The site on this target, excinuclease ABC subunit C from Cytophagales (possibly a single domain of it), posed a mixed chemical problem. A helix and a neighbouring strand placed acidic side chains, hydrophobic ones and backbone groups close together. A binder had to cover the nonpolar surface while finding partners for the polar atoms it took away from water.

Target: MDTFTVYILYSPTIDKFYIGYTSNIEQRLHFHNDSDKNKIWTKRGQPWEVFFTIQGLHKSQALKIEKYIKRMKSKKHIQELPNNPKSVEELKVKFR

Starting nanobody: EVQLVESGGGLVQPGGSLRLSCAASGSISRIYPKAWYRQAPGKGRELVAGIDSRGTTNYADSVKGRFTISRDNAKNTLYLQMNSLRPEDTAVYYCAFLIERRDTGQLVTYWGQGTLVTVSS

Predicted starting complex, target first:
Amino acid sequence: MDTFTVYILYSPTIDKFYIGYTSNIEQRLHFHNDSDKNKIWTKRGQPWEVFFTIQGLHKSQALKIEKYIKRMKSKKHIQELPNNPKSVEELKVKFR
Amino acid sequence: EVQLVESGGGLVQPGGSLRLSCAASGSISRIYPKAWYRQAPGKGRELVAGIDSRGTTNYADSVKGRFTISRDNAKNTLYLQMNSLRPEDTAVYYCAFLIERRDTGQLVTYWGQGTLVTVSS
Repeated sequence: MDTFTVYILYSPTIDKFYIGYTSNIEQRLHFHNDSDKNKIWTKRGQPWEVFFTIQGLHKSQALKIEKYIKRMKSKKHIQELPNNPKSVEELKVKFR
Repeated sequence: EVQLVESGGGLVQPGGSLRLSCAASGSISRIYPKAWYRQAPGKGRELVAGIDSRGTTNYADSVKGRFTISRDNAKNTLYLQMNSLRPEDTAVYYCAFLIERRDTGQLVTYWGQGTLVTVSS
């Protein structure tokens, strides 16, 4: 059974974050950084690096957490996620 | 803590060869895809070659047939064999690994500090 990951990418090129979810982080990162196949706005930000992940999620849980983080619209809050593991666990519980 | 250290850069004449190495050390649970990027003066950082956790490789068109990416998983080391070097290959070369940290379980991209390759007659 595949588990889902909420991932946050950072682009040093355009100084932006991208939030998504996936069951296969390797394939998804490859897509965002593929200069030929990527036709969405993230092409402009290549290369993308993985900044933060929340792993071991059910699909619906990942969707809800992704949506919640996107609604923050706060670069500062995203940047602080690695320093706030308790907040991450609260999100997992909240959206279980 | 995780560190990536590149080595093997230098000055070489056109048509020459160099072999780059990148070793990862620290609190590592698992290493996913690994790649070499390069950045020429005044330009953005671009993908040169990658290898995923299954061993599947990919190359930028500009280096196909000349560069070979390989790895030694036992040593957490990535290699780039660069043959038939051209002046346009001059750049700082960076390795990048997607690493699962043992201490946090987080997946994070780590970069080396870079190694300069200069191809000049």

Residues are numbered sequentially along each chain, not by an antibody scheme. All structures and changes in binding were computed from modelled interfaces, not measured.

At the start, the binder's CDR1 and CDR2 met the target's helix at E26, CDR3 lay along its strand from E49 to Q55, and framework residues rested on its P47. Each design was made from, and compared with, the best one so far, called the working design.

## Design 1: G105N

The G105N variant was predicted to bind more strongly. In CDR3, the glycine backbone had hydrogen-bonded to the target's Q55, whereas asparagine only grazed it. Elsewhere, the binder's framework D61 came to rest on the target's D36. These contacts did not clearly explain the gain. N105 was carried forward.

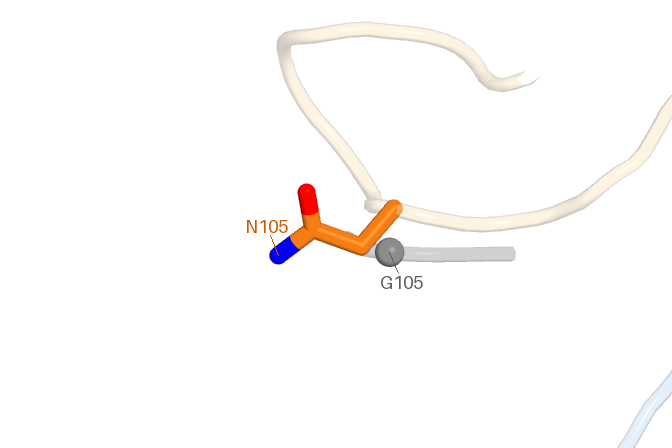
G105N, with the old side chain in gray and the new in orange; target residues, blue in the close-ups, are too distant to appear here. Here and below, any dashes link polar atoms that lie close in one sampled model; the text follows the consensus of the predictions, so the two can differ.

## Design 2: L98W and T109H

After L98W and T109H, the binder was expected to bind far more loosely. In CDR3, L98 had lain against the target's V50, while T109 had touched its E49 and hydrogen-bonded to the V50 backbone. The variant could not be placed reliably. Large rings may have crowded the strand, though neither edit could be blamed individually.

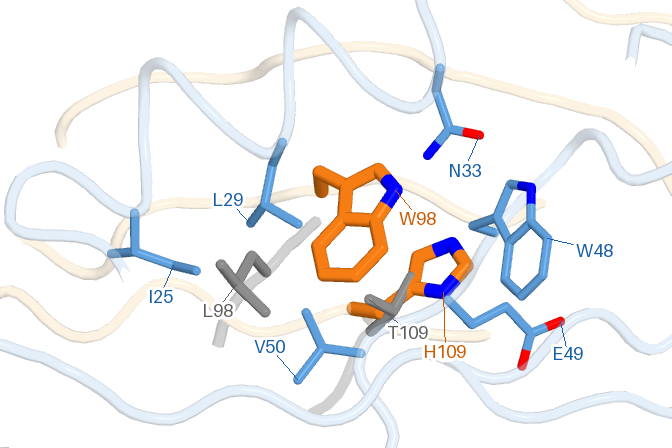
L98W and T109H among target residues including L29, E49 and V50.

## Design 3: V108G

Relative to the working design, V108G made the predicted interaction much weaker. Valine and glycine alike only brushed the target's V50. The binder's L98 and L107 gained contacts with the target's L29 and I25, respectively, but its framework Y37 and L47 lost hold of the target's N33. Glycine may have let this version of CDR3 settle differently, at a cost elsewhere.

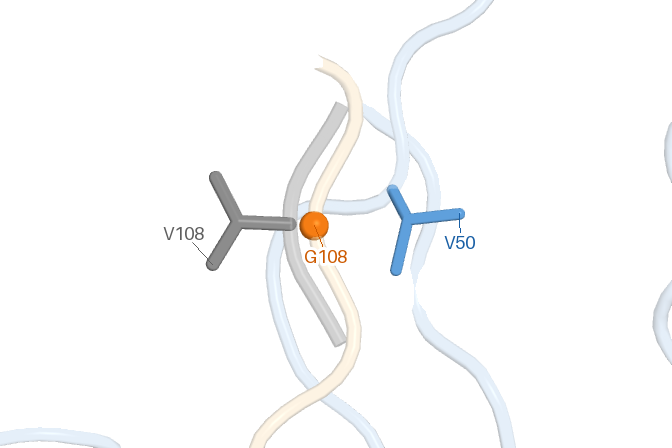
V108G beside the target's V50.

## Design 4: Q106N

Of the working design and the Q106N variant, the working design was by far the better predicted binder. Q106 in CDR3 had rested on the target's F52 and hydrogen-bonded to its T53 backbone; the variant had no dependable pose. Asparagine has the same amide on a shorter chain, so it may have fallen short of a bond this loop relied on.

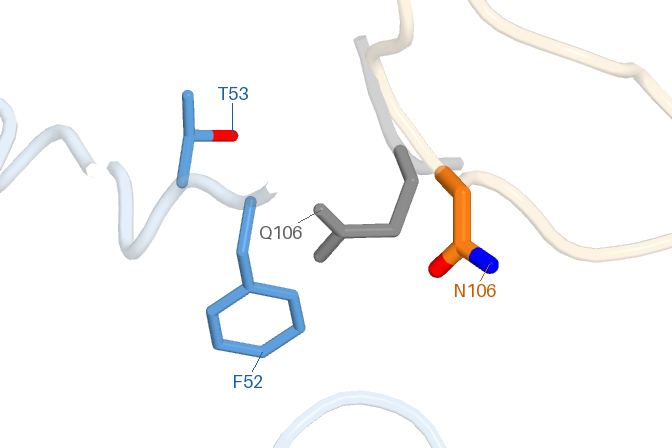
Q106N with the target's F52 and T53.

## Design 5: L98V and V108W

For the variant with L98V and V108W, predicted binding deteriorated. V98 kept leucine's contact with the target's V50 and added L29, but the large W108 only skimmed V50 and F51. The binder's W111 gained packing against the target's E49, while its L47 and D61 lost the target's N33 and D36. Those framework losses may have outweighed the gains.

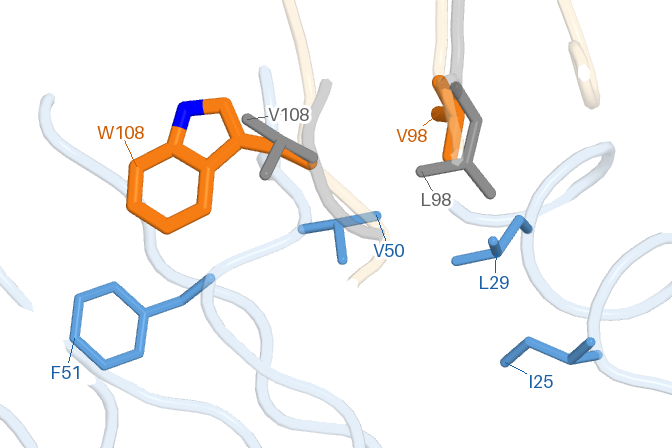
L98V and V108W near the target's I25, L29, V50 and F51.

## Design 6: P33T

With P33T, computed binding went up. In CDR1, proline had simply packed against the target's E26; threonine kept that contact and added a hydrogen bond through its backbone. Proline has no backbone NH, so replacing it plausibly freed a donor for the carboxylate. The binder's T109 also gained a backbone-to-backbone bond with the target's V50. T33 joined the working design.

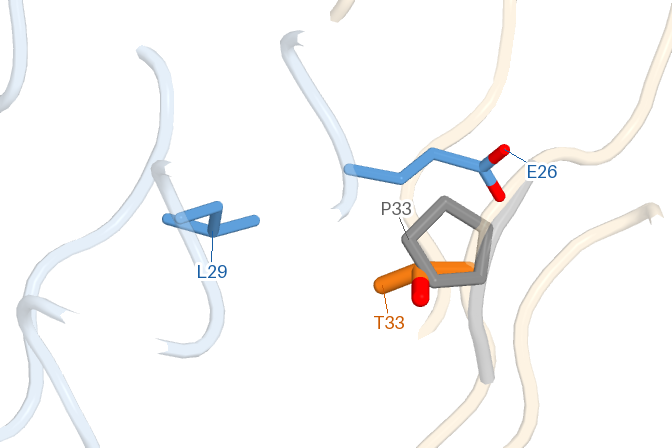
P33T with the target's E26 and L29.

## Design 7: L107M

The L107M variant was predicted to bind less strongly. Methionine retained leucine's contacts from CDR3 to the target's T53 and Q55 and also reached I25, while the binder's L98 picked up the target's L29. The added packing left the decline unexplained, and the edit was not kept.

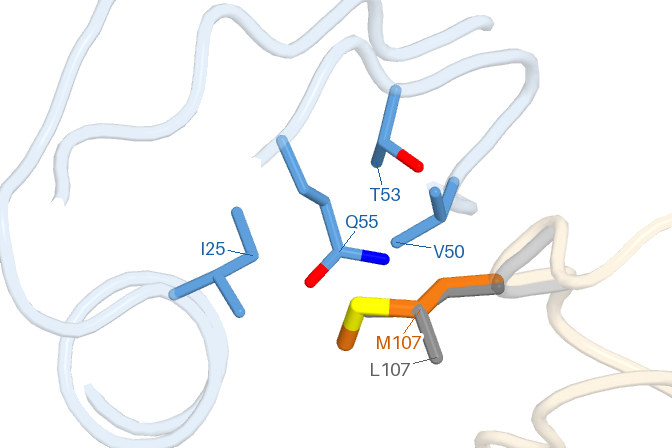
L107M among the target's I25, V50, T53 and Q55.

## Design 8: I51H and L107M

After I51H and L107M, the binder was expected to bind much more loosely. Its I51, in CDR2, had made no lasting target contact, and L107 had lain on the target's T53 and Q55. No credible pose emerged. Since L107M alone had cost less, histidine probably added to the damage, perhaps by disturbing the packing that supports CDR2.

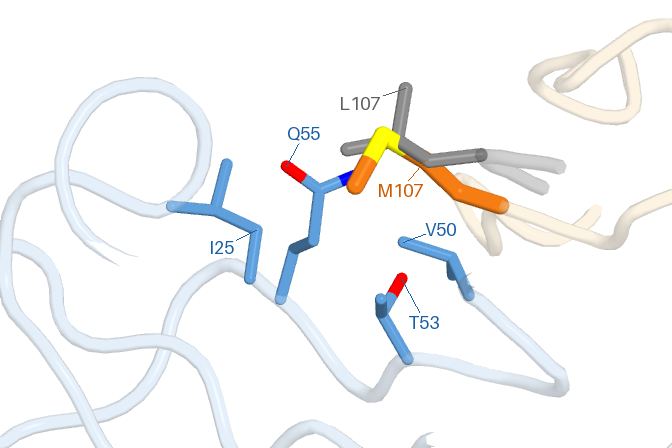
The L107M edit of this pair, with the target's I25, V50, T53 and Q55.

## Design 9: S53I

S53I made the modelled interaction far weaker than the working design's. The binder's S53, in CDR2, had hydrogen-bonded to the target's E26 through both backbone and hydroxyl. Isoleucine kept the backbone bond but put hydrocarbon against the carboxylate, which probably suited the charge poorly. The backbone pairing of the binder's T109 with the target's V50 also disappeared.

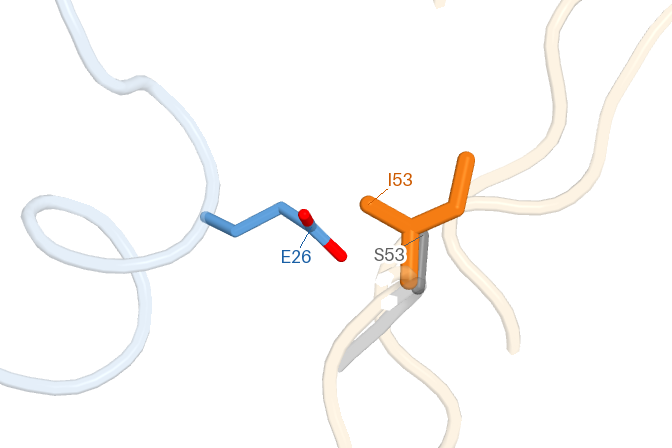
S53I beside the target's E26.

## Design 10: T109I

Between the T109I variant and the working design, the prediction heavily favored the working design. T109 had touched the target's E49 and bonded to the V50 backbone through its own backbone and side chain. With isoleucine, the binder's position became uncertain. Both residues are β-branched, so the missing hydroxyl or the extra bulk was the likely cause, consistent with the result for the pair containing T109H.

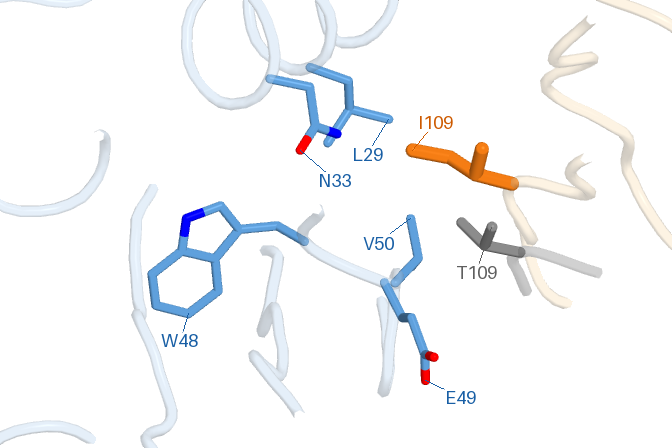
T109I near target residues including W48, E49 and V50.

## Design 11: Y32G and L98K

With Y32G and L98K together, predicted binding deteriorated sharply. Y32 in CDR1 had covered the target's E26, and L98 its V50; the variant had no trustworthy pose. Removing the ring and bringing a charge to a hydrophobic patch could each have been costly, but the effects were not separated.

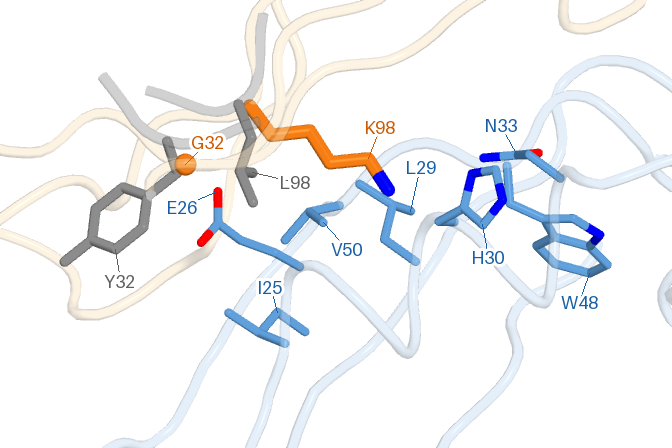
Y32G and L98K laid onto the earlier design's pose, with target residues including E26, L29 and V50.

## Design 12: Q106E

Computed binding went down steeply with Q106E. Glutamine had packed against the target's F52 and hydrogen-bonded to the backbone and side chain of T53, whereas the variant could not be reliably positioned. Glutamate has the same reach but carries a charge and has no side-chain donor, so it probably could not reproduce that bonding.

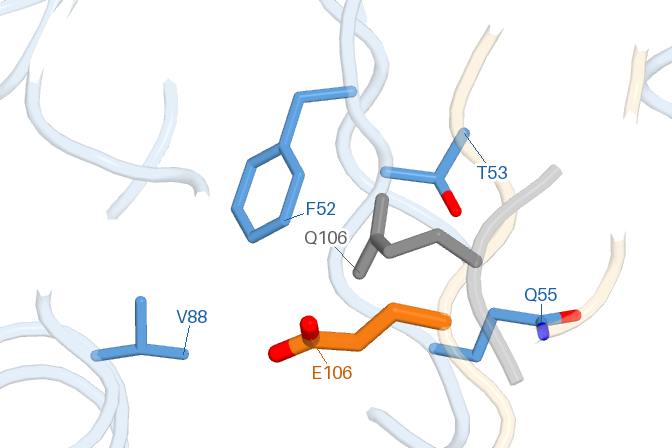
Q106E with the target's F52, T53, Q55 and V88.

## Design 13: Y32V and V108I

The variant with Y32V and V108I was predicted to bind far less strongly. V32 still touched the target's E26, but I108 lost valine's faint contact with V50. Although the binder's L107 gained the target's I25, the backbone bonds from its T33 to E26 and from its T109 to V50 vanished. Either edit might have shifted the loops out of position.

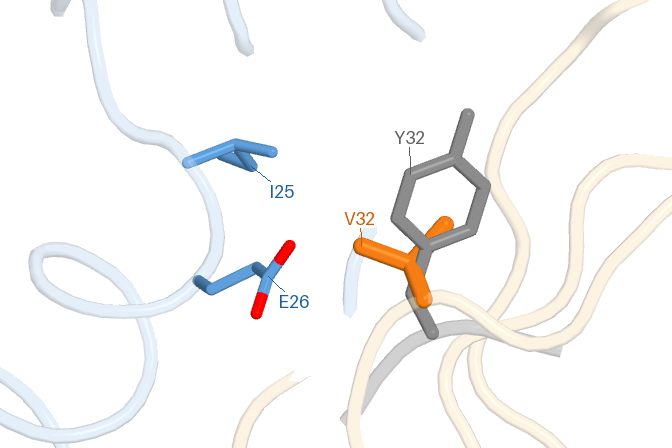
The Y32V edit of this pair, with the target's I25 and E26.

## Design 14: S53K

After S53K, the binder was expected to bind far more loosely. Lysine formed a salt bridge with the target's E26 in place of serine's hydrogen bonds, and the binder's T33 and D52 lost contact with that glutamate. New packing on the target's I25, L29 and D34 did not compensate. Together with S53I, this suggested that a small hydroxyl suited E26 better than a larger group, even one of opposite charge.

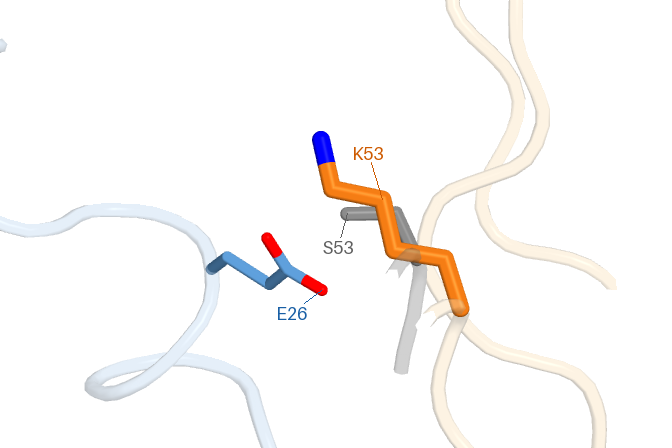
S53K beside the target's E26.

## Design 15: L107M and V108G

Relative to the working design, L107M and V108G together made the predicted interaction stronger. M107 kept the target's T53 and traded Q55 for I25, while G108, like valine, only brushed V50. The binder's W111 gained packing on the target's E49, and its Q106 lost its hydrogen bonds to T53.

Each edit had been unfavorable alone, although V108G had been tried before T33 was present. Glycine's flexibility may have let methionine settle against the helix, but the contacts did not establish this. Both edits were carried forward.

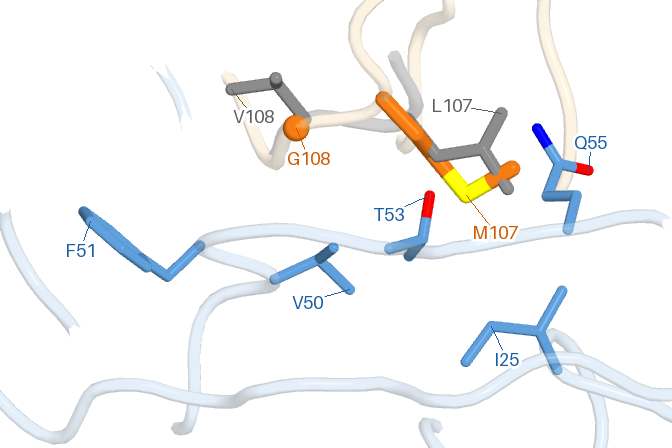
L107M and V108G among the target's I25, V50, F51, T53 and Q55.

## Design 16: E100S and Q106N

Of the working design and the variant with E100S and Q106N, the working design was the better predicted binder. In CDR3, serine at 100 only grazed the target's Q55, as glutamate had, and asparagine at 106 reduced the packing on F52 to a light touch. This pair alone could not show which edit mattered.

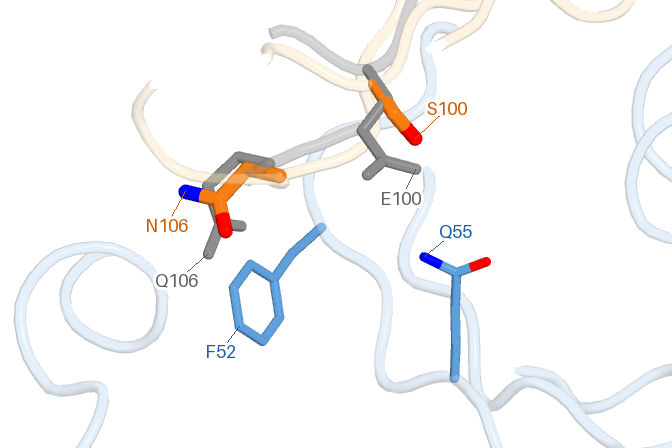
E100S and Q106N with the target's F52 and Q55.

## Design 17: Q106N

For the Q106N variant, predicted binding remained about the same, and the working design was retained. Asparagine only skimmed the target's F52 and P82, where glutamine had packed on F52. The edit had been very costly in design 4, but glutamine no longer bonded to the target's T53, so there was probably less to lose. This also implicated E100S, alone or in combination, in the previous decline.

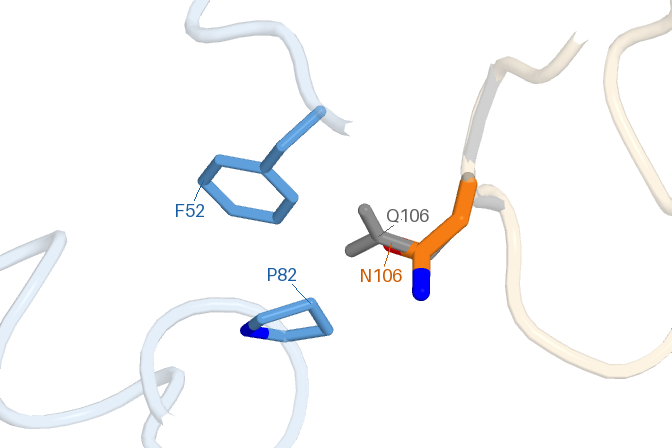
Q106N near the target's F52 and P82.

## What this target wants from a binder

The best design overall was design 15, carrying P33T, G105N, L107M and V108G. It was predicted to bind far better than the starting nanobody, with a confidently modelled interface.

Final sequence: EVQLVESGGGLVQPGGSLRLSCAASGSISRIYTKAWYRQAPGKGRELVAGIDSRGTTNYADSVKGRFTISRDNAKNTLYLQMNSLRPEDTAVYYCAFLIERRDTNQMGTYWGQGTLVTVSS

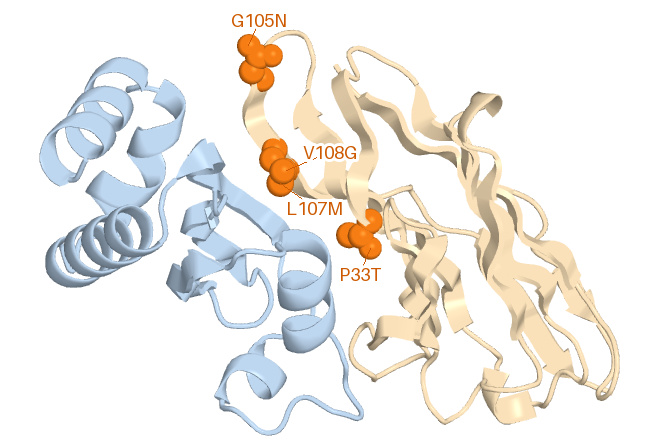
The final complex, with the target in pale blue, the binder in pale orange and side chains that differ from the start as orange spheres.

The predictions favored hydrogen-bond donors around the target's E26: a free backbone NH at binder position 33 and a small hydroxyl at 53, where both isoleucine and lysine fared badly. Along the target's strand they favored threonine at 109, bonding to the V50 backbone, over a bulkier nonpolar side chain. Y32 on the target's E26 and L98 on its V50 were best left alone, though they were only changed in paired edits. The binder's framework Y37, R45, L47 and W111 completed the interface around the target's N33, P47 and E49.

Elsewhere in CDR3, the predicted preferences depended on context. Asparagine was favored over glycine at 105 for no evident reason, and methionine at 107 and glycine at 108 helped only as a pair. Position 106 needed glutamine, rather than a shorter or acidic residue, while it bonded to the target's T53, and tolerated asparagine once those bonds were gone. Overall, the predictions argued against trading well-placed hydrogen bonds for extra packing or a salt bridge.